Substitutions in a minibinder against chloramphenicol acetyltransferase

The target was chloramphenicol acetyltransferase from Methanosarcinaceae.

Target sequence: MVKKLKGKIYSSLAKQHLTHKWPTFWFKKCGYSIGENVLFGTDCLIWAWSHLDTDNVIIEDNVSIGPKVMLIARTHSTEQIEKFGMVTSSIPGKVTIKKGAWIGAGAIILPNTIIGEGAVVGAGAVVTKDVQPYTVVAGVPARVIKKLKVEK

Starting binder sequence: SYEEDLRRFVQENARNIRIQVRRIADADDPEDRAELREDLAEVFAAFGFDLPPTLQTNEEARAFLERLA

Computed backbone of the complex, before any changes:
Amino acid sequence: MVKKLKGKIYSSLAKQHLTHKWPTFWFKKCGYSIGENVLFGTDCLIWAWSHLDTDNVIIEDNVSIGPKVMLIARTHSTEQIEKFGMVTSSIPGKVTIKKGAWIGAGAIILPNTIIGEGAVVGAGAVVTKDVQPYTVVAGVPARVIKKLKVEK
Amino acid sequence: SYEEDLRRFVQENARNIRIQVRRIADADDPEDRAELREDLAEVFAAFGFDLPPTLQTNEEARAFLERLA
């Protein structure tokens, strides 16, 4: 009970953007695995089991996340609908954002998704599948538009 | 306006844009520079913008970095 309330408070504070590191600090207080030099824009939402289980969202070093990005690490099983005719509970859906990825403003990252190292997610994109490393995706649903030159 | 939106985009994404423009500035091979420029143009397009046409040469890339700093 108290742990759930703290998670709600910390999540609310993380949506503010008083300094460059303000959202990252409060998302870490929620219990998410967040690396070094991660940037969050204003008003980001992480919807996960932050007060119960902190390993469903992994954000690696040097990731940049634009304002109003939604990371959705929960879903519902269609098995519940088939058996009970309704959704009875939610289940985890892991989201991993690899080192150096760049998530554009307003993007939505769906559960069970890995955003590869150095990938770029265009503004407003809805990512429904894994994004390969050093790949630019955009649109709804997101599609590959370019593979970037990997620096040697 | 487009110009205001572009300026905000560049400011909000300065870290990543600086990294990519630096790669253009440091590329000695014109073909590598053109490829890096094309990649950056596609990144800008993914955010709804055209890459400024003045980002072609090493000197232009370095000038861009100075204005961004």

All structures and effects described here were computed, not measured.

With E42V applied, predicted binding was greatly enhanced. Glu42, in the binder's second helix, had touched only the target's Lys146, whereas valine also reached Val136 and Ile145. A small nonpolar side chain probably suited this hydrophobic patch better than a carboxylate. Although the binder's Phe47 lost contact with target Ala123, the variant became the reference.

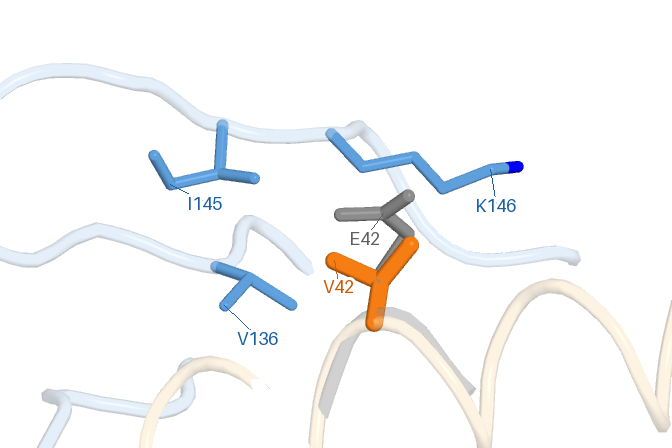
E42V beside target Val136, Ile145 and Lys146, with the old side chain in gray, the new one in orange and target residues in blue. Here and below, any dashes link polar atoms that lie close in one sampled model; the text goes by what most predictions agree on, which may be fewer bonds.

For the V43I variant, modelled binding was stronger than that of the reference. Val43, also in the second helix, had rested against the target's Trp102 and Val120. Isoleucine kept both and added Leu148, suggesting that its extra carbon filled spare nonpolar space. The substitution was carried forward.

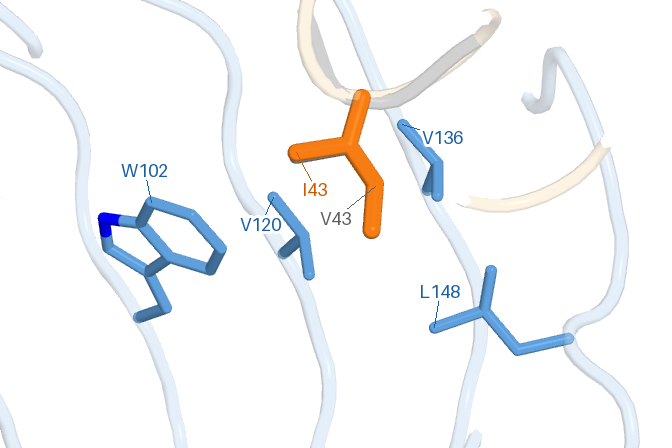
V43I with target Trp102, Val120, Val136 and Leu148.

The D39Y variant looked like a far worse binder in the prediction. Asp39, in the second helix, had formed a salt bridge with target Lys146, touched Leu148 and hydrogen-bonded to the backbone of Lys149. The variant could not be placed reliably, plausibly because a bulky neutral ring could not take over these polar interactions.

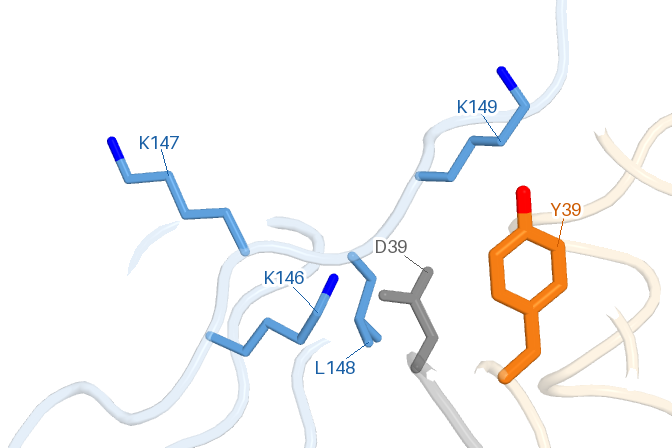
D39Y laid onto the reference pose, with target Lys146, Lys147, Leu148 and Lys149.

According to the prediction, D32R made the binder worse at holding the target. Asp32, earlier in the same helix, had paired with target Lys149. Arginine formed a salt bridge with Glu151 instead, while the binder's Arg23 and Leu36 lost contacts with Lys149. The new ion pair apparently did not make up for the looser hold on that lysine.

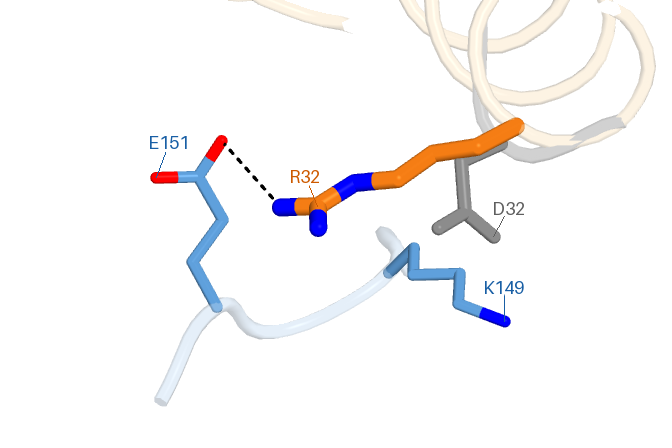
D32R with target Lys149 and Glu151.

With N13S applied, binding was presumably reduced. Asn13, in the binder's first helix, had both lain against the target's Trp102 and hydrogen-bonded to it. The shorter serine kept the contact but not the bond, a loss that seemed to outweigh a new contact between binder Phe9 and the same tryptophan.

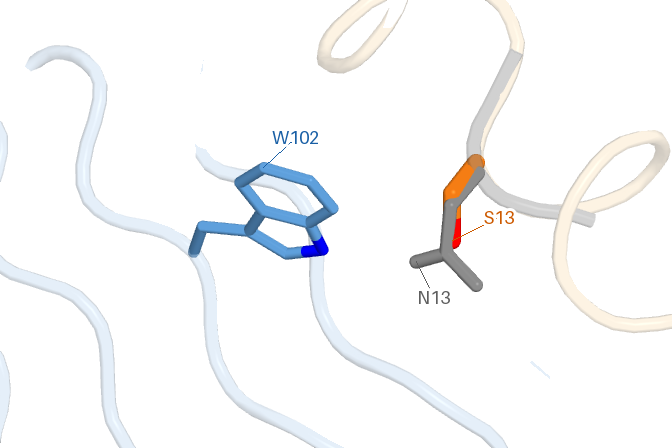
N13S with target Trp102.

The variant combining L6Y and Q20Y had stronger predicted binding than the reference. Neither first-helix position had touched the target consistently, and Tyr6 still did not, but Tyr20 settled against target Trp102. This aromatic contact was the likelier source of the gain, although neither substitution was tested alone. Both were carried forward.

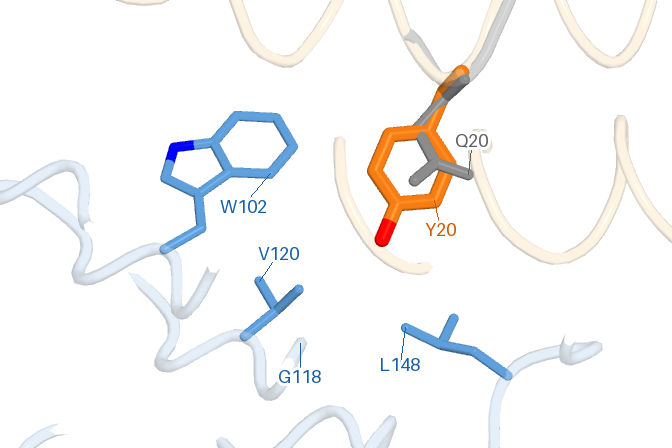
Q20Y with target Trp102, Gly118, Val120 and Leu148.

The F47L variant looked like neither a better nor a worse binder in the model. Phe47, in the second helix, had covered the target's Trp102, Gly104 and Val120. Leucine retained only Trp102, while binder Arg15 regained a contact with target Asn62. A smaller hydrophobe that still reached the tryptophan appeared sufficient, but the reference kept phenylalanine.

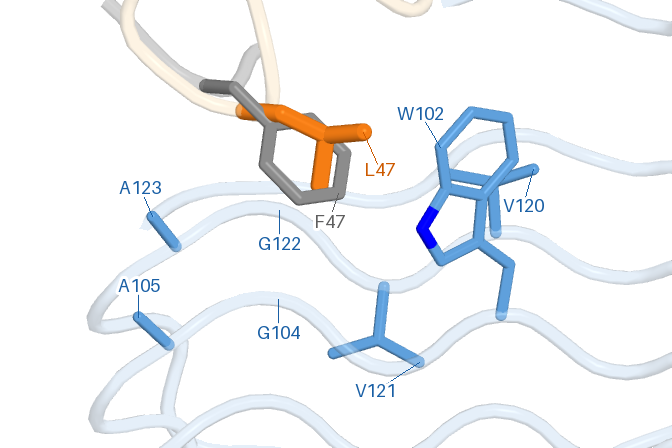
F47L with target Trp102, Gly104, Ala105 and Val120 through Ala123.

The prediction indicated that A46Q made the binder far worse at holding the target. The backbone of Ala46, in the second helix, had hydrogen-bonded to that of target Ala123. With glutamine, the model found no dependable arrangement of the complex. So close an approach of the two main chains probably left little room for a longer side chain.

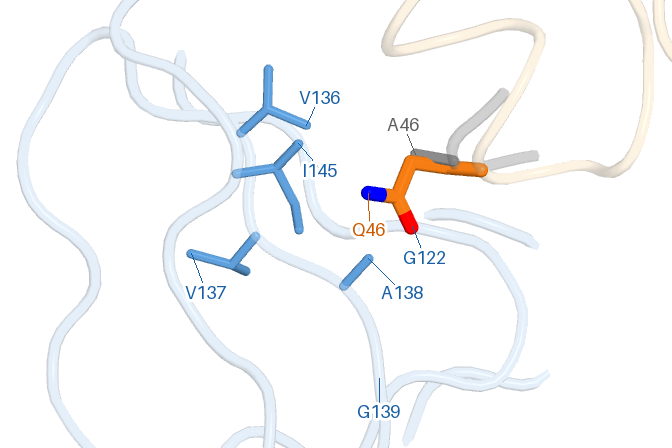
A46Q laid onto the reference pose, with target Gly122, Val136 through Gly139, and Ile145.

With N16V and D32Y applied together, binding was expected to be reduced. In the first helix, valine preserved Asn16's contact with target Trp102 but could not reproduce its hydrogen bond to Ser64. Tyr32 only grazed target Lys149, with no salt bridge, and binder Arg15 lost its hydrogen bond to the backbone of target Asn62. Either substitution could have been responsible, since each removed a polar interaction.

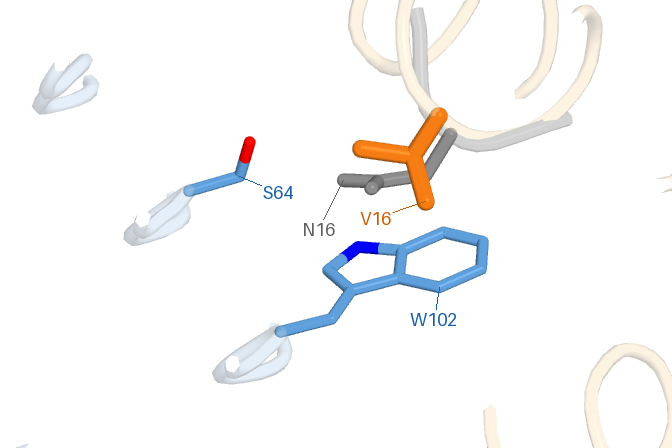
N16V with target Ser64 and Trp102.

For the D39K variant, computed binding was far weaker than that of the reference. Lysine touched target Leu148 and hydrogen-bonded to its backbone, but Asp39's bonds to Lys146 and Lys149 were gone. The binder's Glu38 picked up a salt bridge with Lys146, while its Asp32 and Glu35 lost contacts with Lys149. Together with D39Y, this suggested that the site between the two target lysines favored a negative charge.

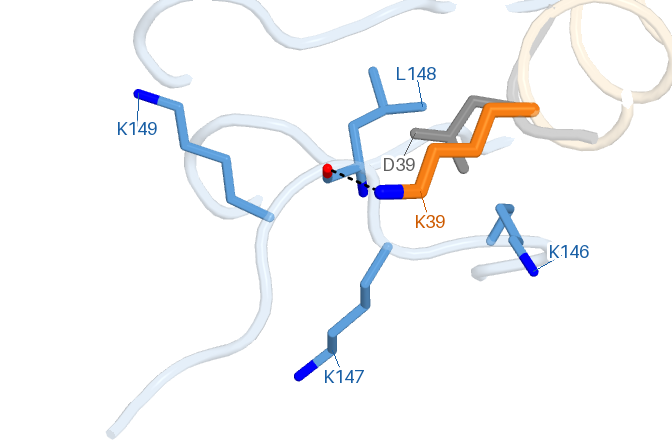
D39K with target Lys146, Lys147, Leu148 and Lys149.

The variant carrying Y20A and A46L looked like a far worse binder in the prediction. Its position on the target was uncertain, so no new contacts could be assigned. Alanine removed the ring that had met target Trp102, and leucine added bulk where the binder had approached Ala123 closely. Both were plausible causes, and the variant did not separate them.

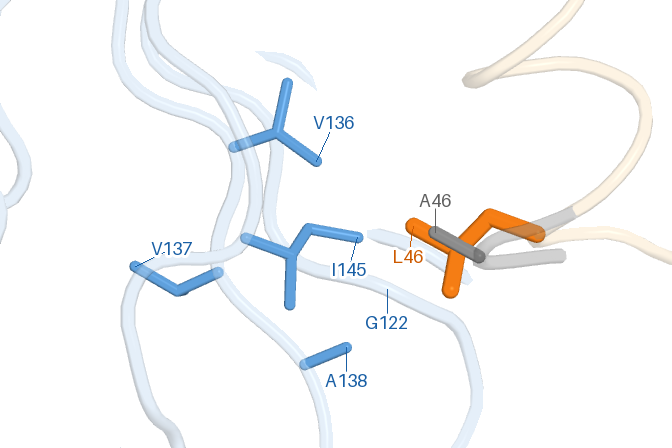
A46L with target Gly122, Val136, Val137, Ala138 and Ile145.

According to the model, I43A made the binder far worse at holding the target. Ile43 had spanned the target's Trp102, Val120 and Leu148, and without it no reliable binding mode emerged. Alanine probably left this hydrophobic site underfilled, in keeping with the earlier gain from valine to isoleucine.

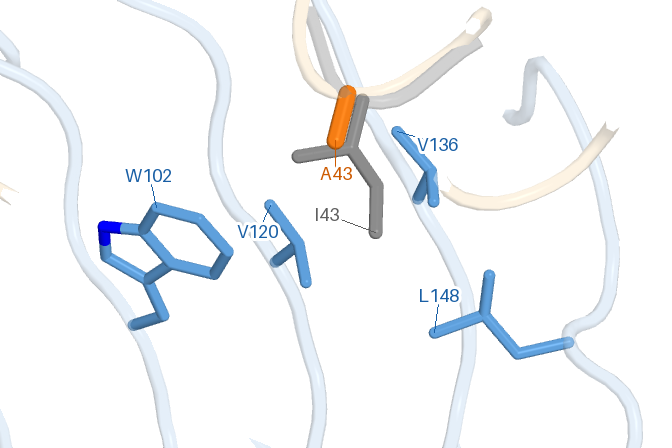
I43A laid onto the reference pose, with target Trp102, Val120, Val136 and Leu148.

With L36E and I43Y applied, predicted binding was greatly reduced. Leu36, in the second helix, had lain against target Lys149, and the variant could not be positioned with any certainty. Tyrosine may have been too large for the site that isoleucine filled, but the loss of leucine's nonpolar surface may also have contributed.

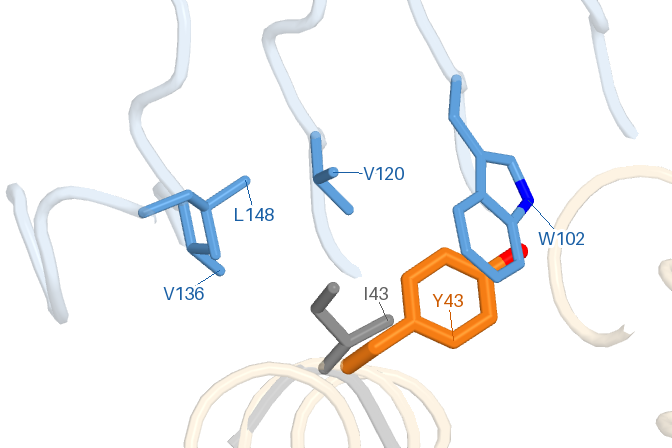
I43Y laid onto the reference pose, with target Trp102, Val120, Val136 and Leu148.

The variant pairing L36W with A46L had far weaker modelled binding than the reference. Trp36 extended from target Lys149 to Val150 and Glu151, and Leu46 touched Gly122 and Ala138, but the backbone hydrogen bond to Ala123 disappeared. The binder's Ile17, Glu35 and Val42 also lost contacts with target Trp102, Lys149 and Ile145, respectively. The added bulk may have shifted the binder, as would fit the other enlargements at position 46, though the share of L36W was unknown.

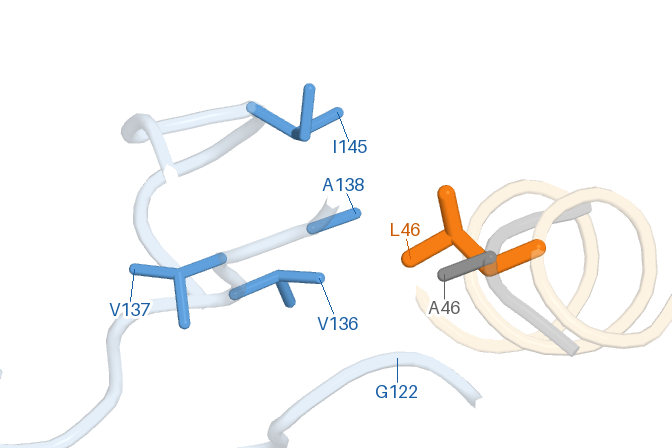
A46L with target Gly122, Val136, Val137, Ala138 and Ile145.

The variant with R23Q and F47Y looked like a far worse binder in the prediction, and its placement was unresolved. Arg23, in the first helix, had only brushed target Lys149 and Glu151 in the reference. Suspicion therefore fell more on the hydroxyl added at position 47, beside target Trp102, Gly104 and Val120, although its effect was not isolated.

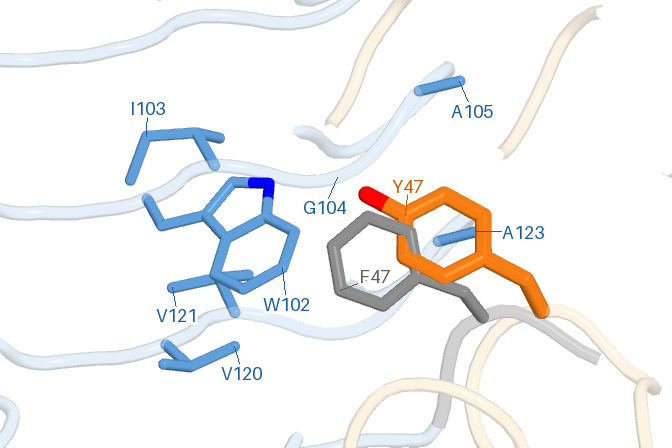
F47Y laid onto the reference pose, with target Trp102 through Ala105, Val120, Val121 and Ala123.

According to the prediction, I17V and F47Y together made the binder far worse at holding the target. Val17, in the first helix, still touched target Trp102, as isoleucine had. Tyr47 exchanged contact with target Val120 for Ala123 and hydrogen-bonded to Trp102 and the backbones of Gly104 and Val121. These contacts did not explain the decline. Burying a hydroxyl may have been costly in both Tyr47 variants, but each carried a second substitution.

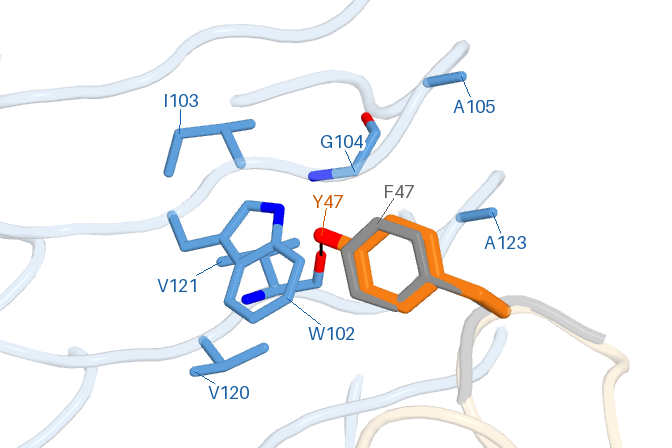
F47Y with target Trp102 through Ala105, Val120, Val121 and Ala123.

The best design overall carried L6Y, Q20Y, E42V and V43I. It had a confidently modelled interface and was predicted to bind far better than the starting design.

Final binder sequence: SYEEDYRRFVQENARNIRIYVRRIADADDPEDRAELREDLAVIFAAFGFDLPPTLQTNEEARAFLERLA

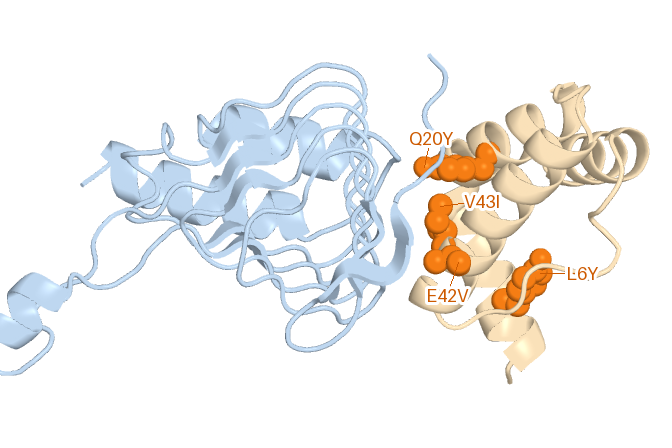
The final complex, with the target in pale blue, the binder in pale orange and the side chains that differ from the start as orange spheres.

The predictions favored a binder that surrounded the target's Trp102 with Asn13, Asn16, Ile17, Tyr20, Ile43 and Phe47. The preferred side chains were a small hydrophobe at binder position 42, isoleucine at 43, alanine at 46, and phenylalanine or leucine at 47. Acidic residues at 32 and 39, accompanied by Glu35 and Leu36, suited the target's Lys146 to Lys149 segment. On the first helix, the best design retained hydrogen bonds from Asn13 to target Trp102, from Asn16 to Ser64, and from Arg15 to Ser64 and nearby backbone.

The predictions disfavored removing the negative charge at 32 or 39, shortening Asn13 to serine, shrinking 43 to alanine and enlarging 46. Tyrosine at 43 or 47, valine at 16 and replacements of Leu36 also looked unfavorable, though these were seen only alongside other substitutions.